# Side-chain preferences of a minibinder for adenine phosphoribosyltransferase

The target is adenine phosphoribosyltransferase.

Target sequence: MAEPELQLVARRIRSFPDFPIPGVLFRDISPLLKDPDSFRASIRLLANHLKSKHGGKIDYIAGLDSRGFLFGPSLAQELGLGCVLIRKRGKLPGPTVSASYALEYGKAELEIQKDALEPGQKVVIVDDLLATGGTMCAACQLLGQLRAEVVECVSLVELTSLKGREKLGPVPFFSLLQYE

Starting binder sequence: MTEKQRKLRAEMEKIARAMVRLERQYKRGEISEKEYKRRLLVIALQLVDAMDDYDLAADFKMEYFRRLLRKYRKYR

Predicted structure:
Amino acid sequence: MAEPELQLVARRIRSFPDFPIPGVLFRDISPLLKDPDSFRASIRLLANHLKSKHGGKIDYIAGLDSRGFLFGPSLAQELGLGCVLIRKRGKLPGPTVSASYALEYGKAELEIQKDALEPGQKVVIVDDLLATGGTMCAACQLLGQLRAEVVECVSLVELTSLKGREKLGPVPFFSLLQYE
Amino acid sequence: MTEKQRKLRAEMEKIARAMVRLERQYKRGEISEKEYKRRLLVIALQLVDAMDDYDLAADFKMEYFRRLLRKYRKYR
Repeated sequence: MAEPELQLVARRIRSFPDFPIPGVLFRDISPLLKDPDSFRASIRLLANHLKSKHGGKIDYIAGLDSRGFLFGPSLAQELGLGCVLIRKRGKLPGPTVSASYALEYGKAELEIQKDALEPGQKVVIVDDLLATGGTMCAACQLLGQLRAEVVECVSLVELTSLKGREKLGPVPFFSLLQYE
Repeated sequence: MTEKQRKLRAEMEKIARAMVRLERQYKRGEISEKEYKRRLLVIALQLVDAMDDYDLAADFKMEYFRRLLRKYRKYR
């Protein structure tokens, strides 16, 4: 049986048919973001999972561009941590490192500032959605370039038919809601 | 047209071509309906991600910020 808080979150995810194209069922998080009790519940559920599993041995939250930014700072605040940004190429100042990932129509790159993390720091990566895992996997590669340790990746939503969890290999992954 | 608008248009063309290629593969029987729907979902999610990048609140916020700078520079 699902927890009451999880049910509060789940009821705020709207299934939106034929978006962005016919035949796709889009999982719309806008109603969650709009409702303060449900959004707070989503943050608390993620934070409680991380506290339970890692015992407060997390140095930073890393938010993934773009919708991970909707969760990253709030999750960090709930845990008493700072938040670092993983952005699409060309959006961060100063020296950066990058990692690429495949798209169905090409390639994309993520980057992080070279001074965002120090070797050995323990980081949790957050996004709104895990789909194929390509973006999240590239984020793990980026943090590895800074010699930081990704202790877990988390998301609000997981699309299990796309098997993104498998793309992450040995990196632990947790999601609040799972859809096919 | 701005550089961001050009990039978005170019990316939309790439996405559209990928969708047409995928449709043709399916119509030729080269992939199953299940695989077609899976890849269509992936392309659709990548389209949403691209639209987030180019139709962003960040771009809206920067344009609003630029308007404020123009306003206040006139009063100085």

Binding was never measured; every structure and outcome described here is a computed prediction.

## The second helix and its neighbors

Round 1 introduces L41D, I43F and A50G into the binder's second helix, where L41 rests on target L162, I43 meets target E104 and A50 grazes target Y105. The set appears detrimental to predicted binding, and the starting design remains the baseline. No reliable pose emerges; a charge beside leucine and a helix-loosening glycine are both plausible costs.

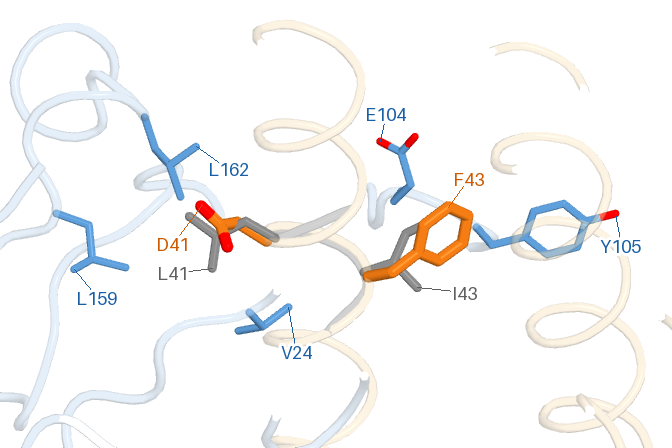
L41D and I43F near target E104 and L162, with old side chains gray, new ones orange and target residues blue. These views use one predicted model apiece and draw its polar contacts as dashes; a bond that most other predictions lack is treated as absent in the text.

Round 2 combines K14L, in the first helix, with L40K and V42T. K14 lies against target Y105, L40 against target I21, and V42 against target E104, T132 and L162. Under these mutations, predicted affinity moves upward, and all three enter the baseline. L14 stays on Y105, T42 gives up L162, and K40 adds target V24 and a hydrogen bond to the target's P22 backbone. Lysine may suit this loop by pairing a nonpolar stem with a donor tip, though its contribution is not isolated.

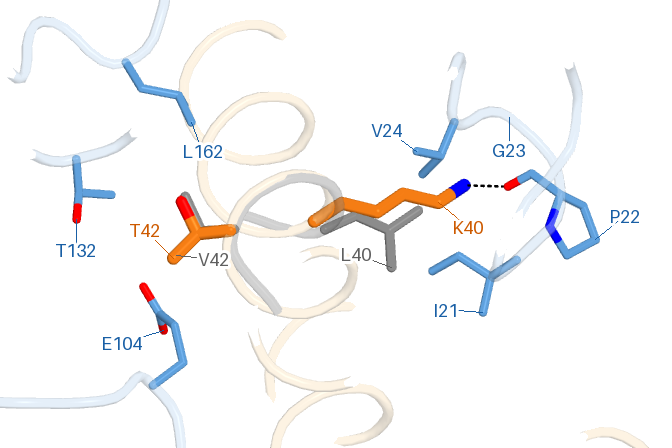
V42T and L40K with target I21, P22, V24, E104 and T132.

Round 3 brings I15Q, A18N and D53E. I15 and A18 contact target Y105, while D53 forms salt bridges with target K88 and K91. The combination likely disfavors complex formation. Q15 hydrogen-bonds to the Y105 backbone, but binder E11 and L14 leave that residue, and E53 keeps only the K88 bridge. Polar replacements may cradle the tyrosine less well.

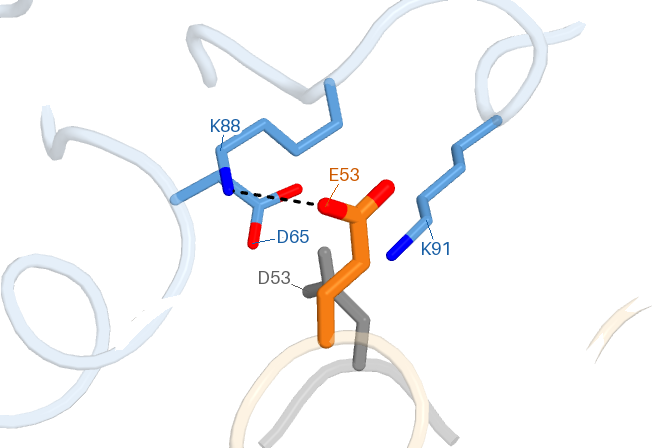
D53E with target D65, K88 and K91.

Round 4 tests I43Y, Q46W and D53Q. Besides the I43 and D53 contacts already described, Q46 lies along target L103, E104 and Y105 and hydrogen-bonds to the E104 backbone. Due to these changes, the modelled interaction is severely undermined. Y43 gains a hydrogen bond to E104, but W46 loses the backbone bond and neutral Q53 forms neither salt bridge, losses that probably outweigh the gain.

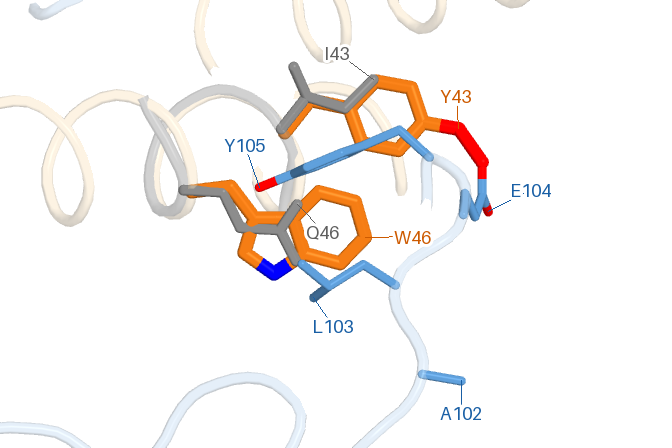
Q46W and I43Y beside target L103, E104 and Y105.

Round 5 applies K40I, Q46F and A50M, replacing the residues bonded to the target's P22 and E104 backbones and the alanine near target Y105. The predicted interface is poorer than the baseline's. I40 retains only target I21, F46 just brushes Y105, and M50 finds no lasting partner. Neither isoleucine nor phenylalanine has a side-chain donor, which may explain the decline.

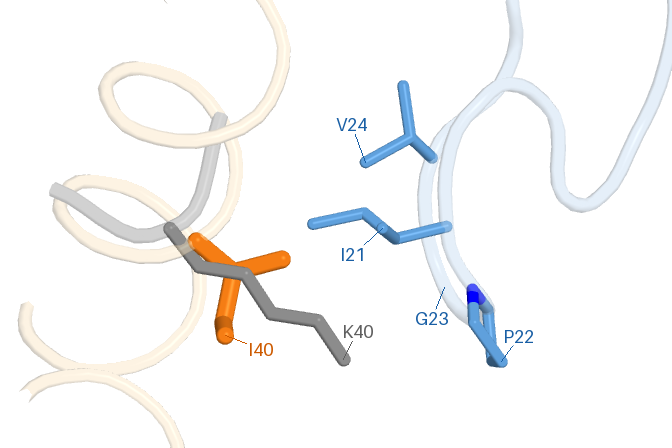
K40I with target I21, P22 and V24.

## The periphery and the loop around target P20

Round 6 makes K27E, K34E and L68A, one in each helix, at positions without persistent target contact. The set appears beneficial to predicted binding and joins the baseline. The new residues also stay clear of the target, and binder Q46 loses its contact with target Y105, so the contacts do not explain the gain.

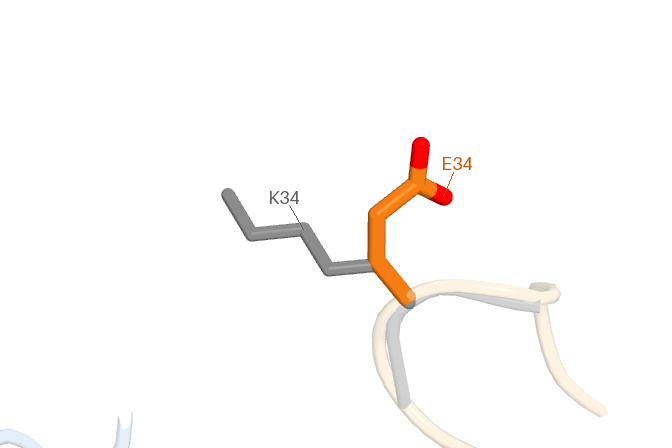
K34E, with no target residue close enough to be drawn.

Round 7 pairs M19L with the loop mutations S32G and Y75Q. Only M19 reaches the target, grazing I21. Under these mutations, computed affinity moves downward. L19 settles against I21 and binder Q46 regains target Y105, leaving no evident cause at the interface.

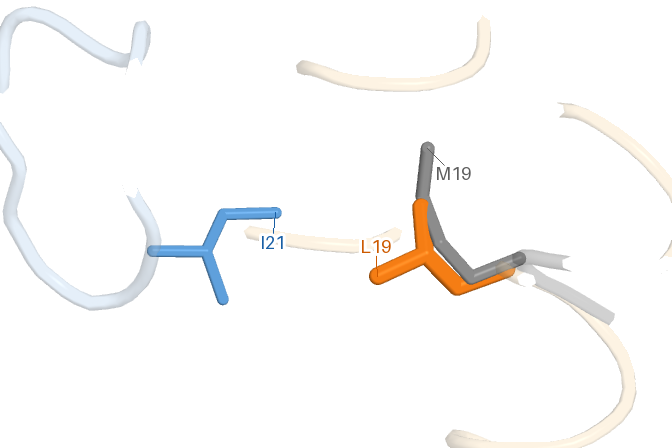
M19L beside target I21.

Round 8 introduces I15V, K40E and A44K. I15 touches target Y105, K40 holds target I21 and P22, and A44 sits against target P20, I21 and V24. The combination likely disfavors complex formation. V15 keeps its contact, E40 disengages, and K44 takes over the P22 hydrogen bond. Binder L47, V48 and D52 lose target P20, F26 and R67 respectively, suggesting that a long residue at 44 displaces the helix.

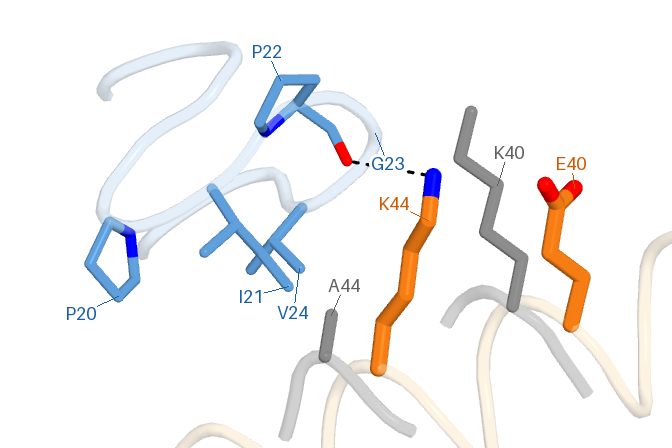
A44K and K40E with target P20, I21, P22 and V24.

## The central patch and the loop around target E104

Round 9 combines L14N, I15Q and L45K. L14 and I15 flank target Y105, and L45 contacts target L129. Due to these mutations, the predicted interaction is greatly weakened. The model cannot place the binder with confidence, perhaps because two nonpolar patches turn polar at once.

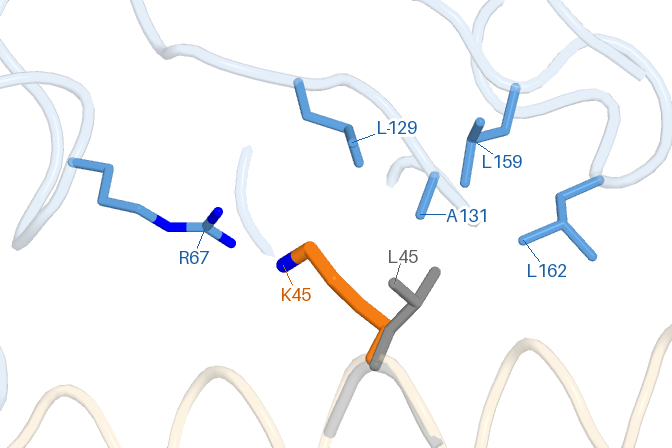
L45K among target R67, L129, A131 and L159.

Round 10 tests I43Y, L45M and V48W. I43 touches target E104, L45 target L129, and V48 target P20 and F26. The modelled interface is far poorer than the baseline's. Y43 adds target Y105, M45 shifts to target A131 and L159, and W48 trades P20 for target F19 and R67. Binder D53 loses its bridge to target K88, so the added bulk may unseat the helix.

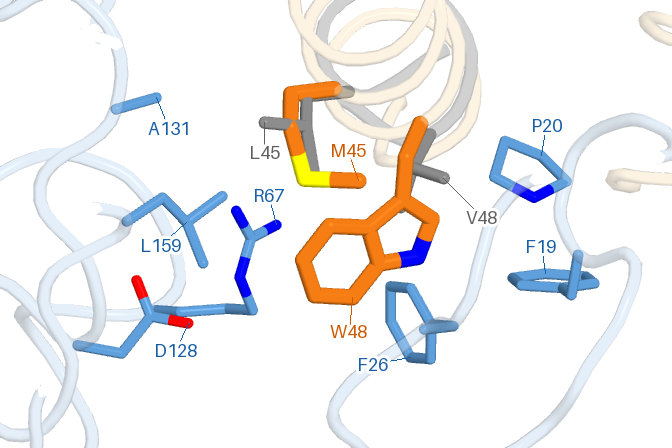
V48W and L45M with target F19, F26, R67, A131 and L159.

Round 11 applies Q46L, V48L and A50E, altering the residue bonded to the target's E104 backbone, the valine on target P20 and F26, and the alanine near target Y105. The set appears highly detrimental to predicted binding. No dependable pose remains, although leucine at 46 necessarily forfeits the side-chain hydrogen bond.

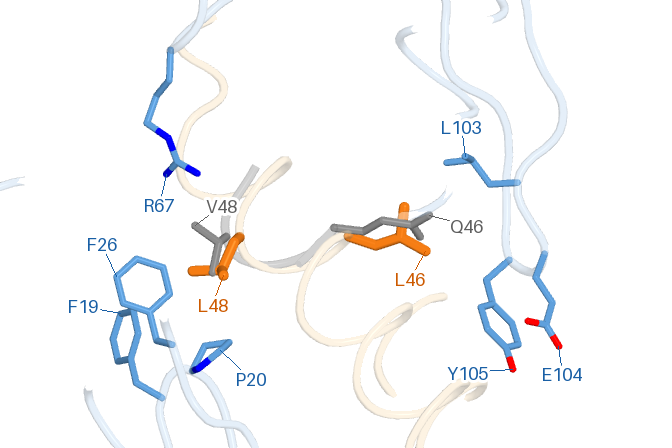
V48L and Q46L near target P20, F26, L103 and E104.

Round 12 brings R21F, R38W and Q46K. R21 grazes target E104, R38 rests on target L162, and Q46 contacts target L103 and E104. Under these mutations, expected affinity falls sharply. F21 detaches, W38 keeps L162, and K46 touches L103 and target Y105 without bonding to E104. A donor alone seems insufficient at 46; glutamine's geometry may matter.

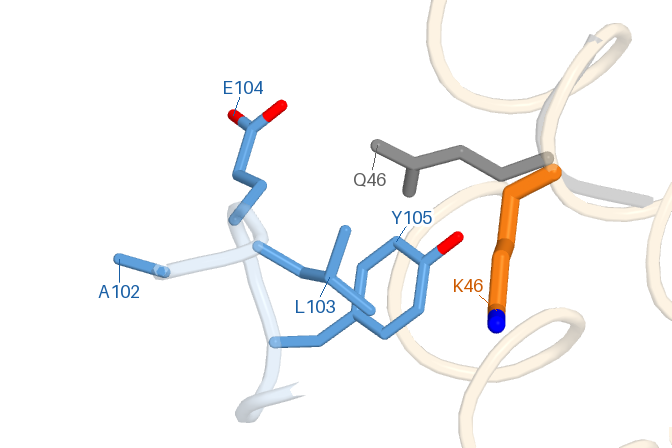
Q46K with target L103, E104 and Y105.

Round 13 makes E13R, Y36F and A44G. Of the original residues, only A44 has steady contacts, with target P20, I21 and V24. The combination likely favors complex formation and becomes the baseline. R13 and F36 remain unengaged, while G44 only skims P20 and I21. Removing a methyl group may ease the fit against this loop, consistent with round 8, but the other mutations could also contribute.

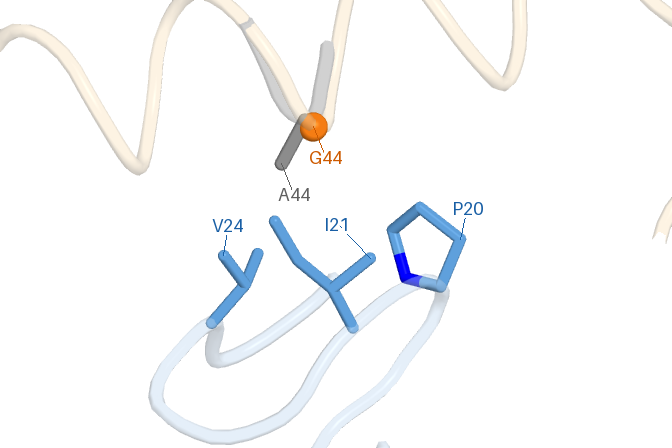
A44G with target P20, I21 and V24.

## The surroundings of target Y105

Round 14 introduces M12A, A18V and F60Y. A18 lies against target Y105, whereas M12 and F60 have no lasting target partner. Due to these changes, the computed interaction is badly undermined. V18 adds target E104 and the other two stay unengaged. Valine may crowd the loop, or the binder's own packing may suffer.

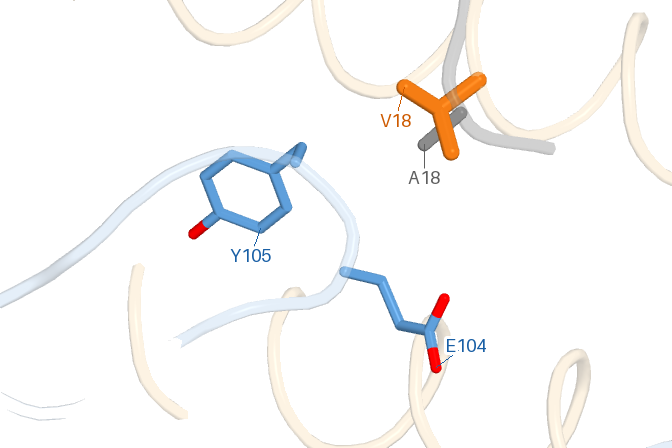
A18V beside target E104 and Y105.

Round 15 combines A18V with M19L and V20A. A18 touches target Y105, M19 grazes target I21, and V20 makes no steady contact. The predicted interface is much poorer than the baseline's. V18 again reaches target E104, and L19 rests on I21. Two large declines sharing A18V implicate that β-branched residue, though it is never tested alone.

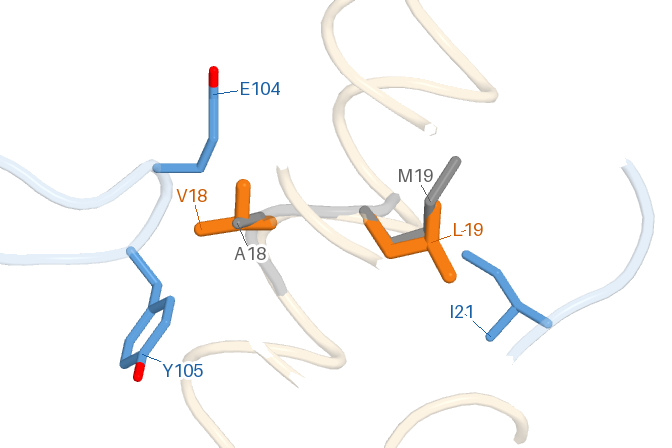
A18V and M19L with target I21, E104 and Y105.

Round 16 tests E11W, R39F and V48Y. E11 hydrogen-bonds to target Y105, R39 forms a salt bridge with target E104, and V48 contacts target P20 and F26. The set appears strongly detrimental to predicted binding. W11 bonds to the Y105 backbone, F39 loses the bridge, and Y48, like W48 earlier, exchanges P20 for target F19 and R67. Lost charge pairing and excess bulk are both plausible causes.

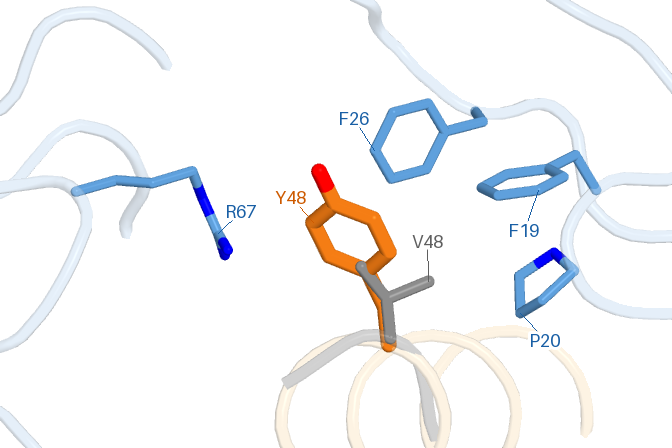
V48Y with target F19, P20, F26 and R67.

Round 17 applies E11Q, L14F and M62K. E11 and L14 engage target Y105, and M62, in the third helix, touches target P20. Under these mutations, modelled affinity drops steeply. F14 stays on Y105, but Q11 and K62 disengage, binder I15 leaves Y105, and binder R39 loses its bridge to target E104. The larger ring may disturb how this loop sits.

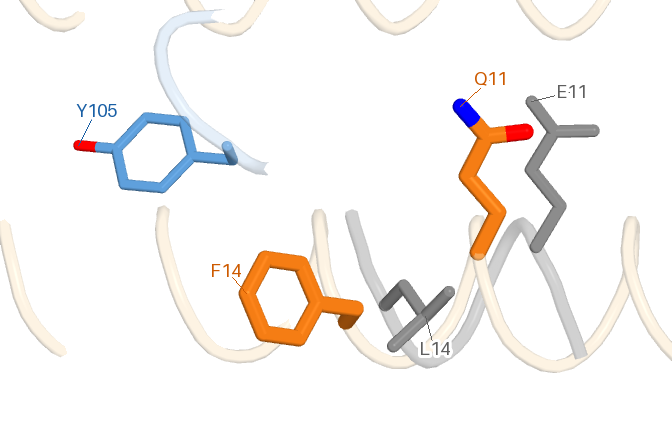
L14F and E11Q beside target Y105.

## What the predictions favor

The best design is that of round 13, carrying E13R, K14L, K27E, K34E, Y36F, L40K, V42T, A44G and L68A. Its interface is confidently modelled, and its predicted binding is far better than the starting design's.

Final binder sequence: MTEKQRKLRAEMRLIARAMVRLERQYERGEISEEEFKRRKLTIGLQLVDAMDDYDLAADFKMEYFRRALRKYRKYR

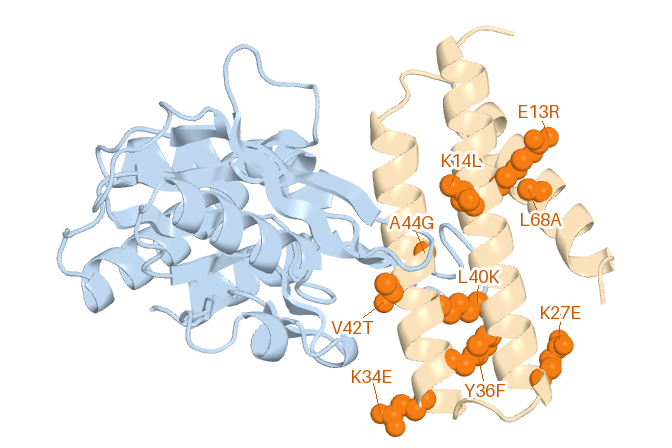
The final complex, with the target pale blue, the binder pale orange and side chains that differ from the start as orange spheres.

Because mutations always come in groups, preferences at single positions are inferences. The predictions favor a second helix that carries most of the interface with modest nonpolar side chains: L41 on target L162, L45 on target F26 and L129, and L47 and V48 on target P20, with little or no side chain at 44. Binder M62 and F65 cover target P20 and I21, while E11, L14, I15 and a small A18 surround target Y105.

The favored polar anchors are binder K40 and Q46, bonded to the target's P22 and E104 backbones, and salt bridges from binder R39 to target E104, D49 and D53 to target K88, D53 to target K91, and D52 to target R67. The predictions argue against replacing Q46, enlarging 18, 44 or 48, placing aromatic rings at 43, and introducing charge at 41 or 45.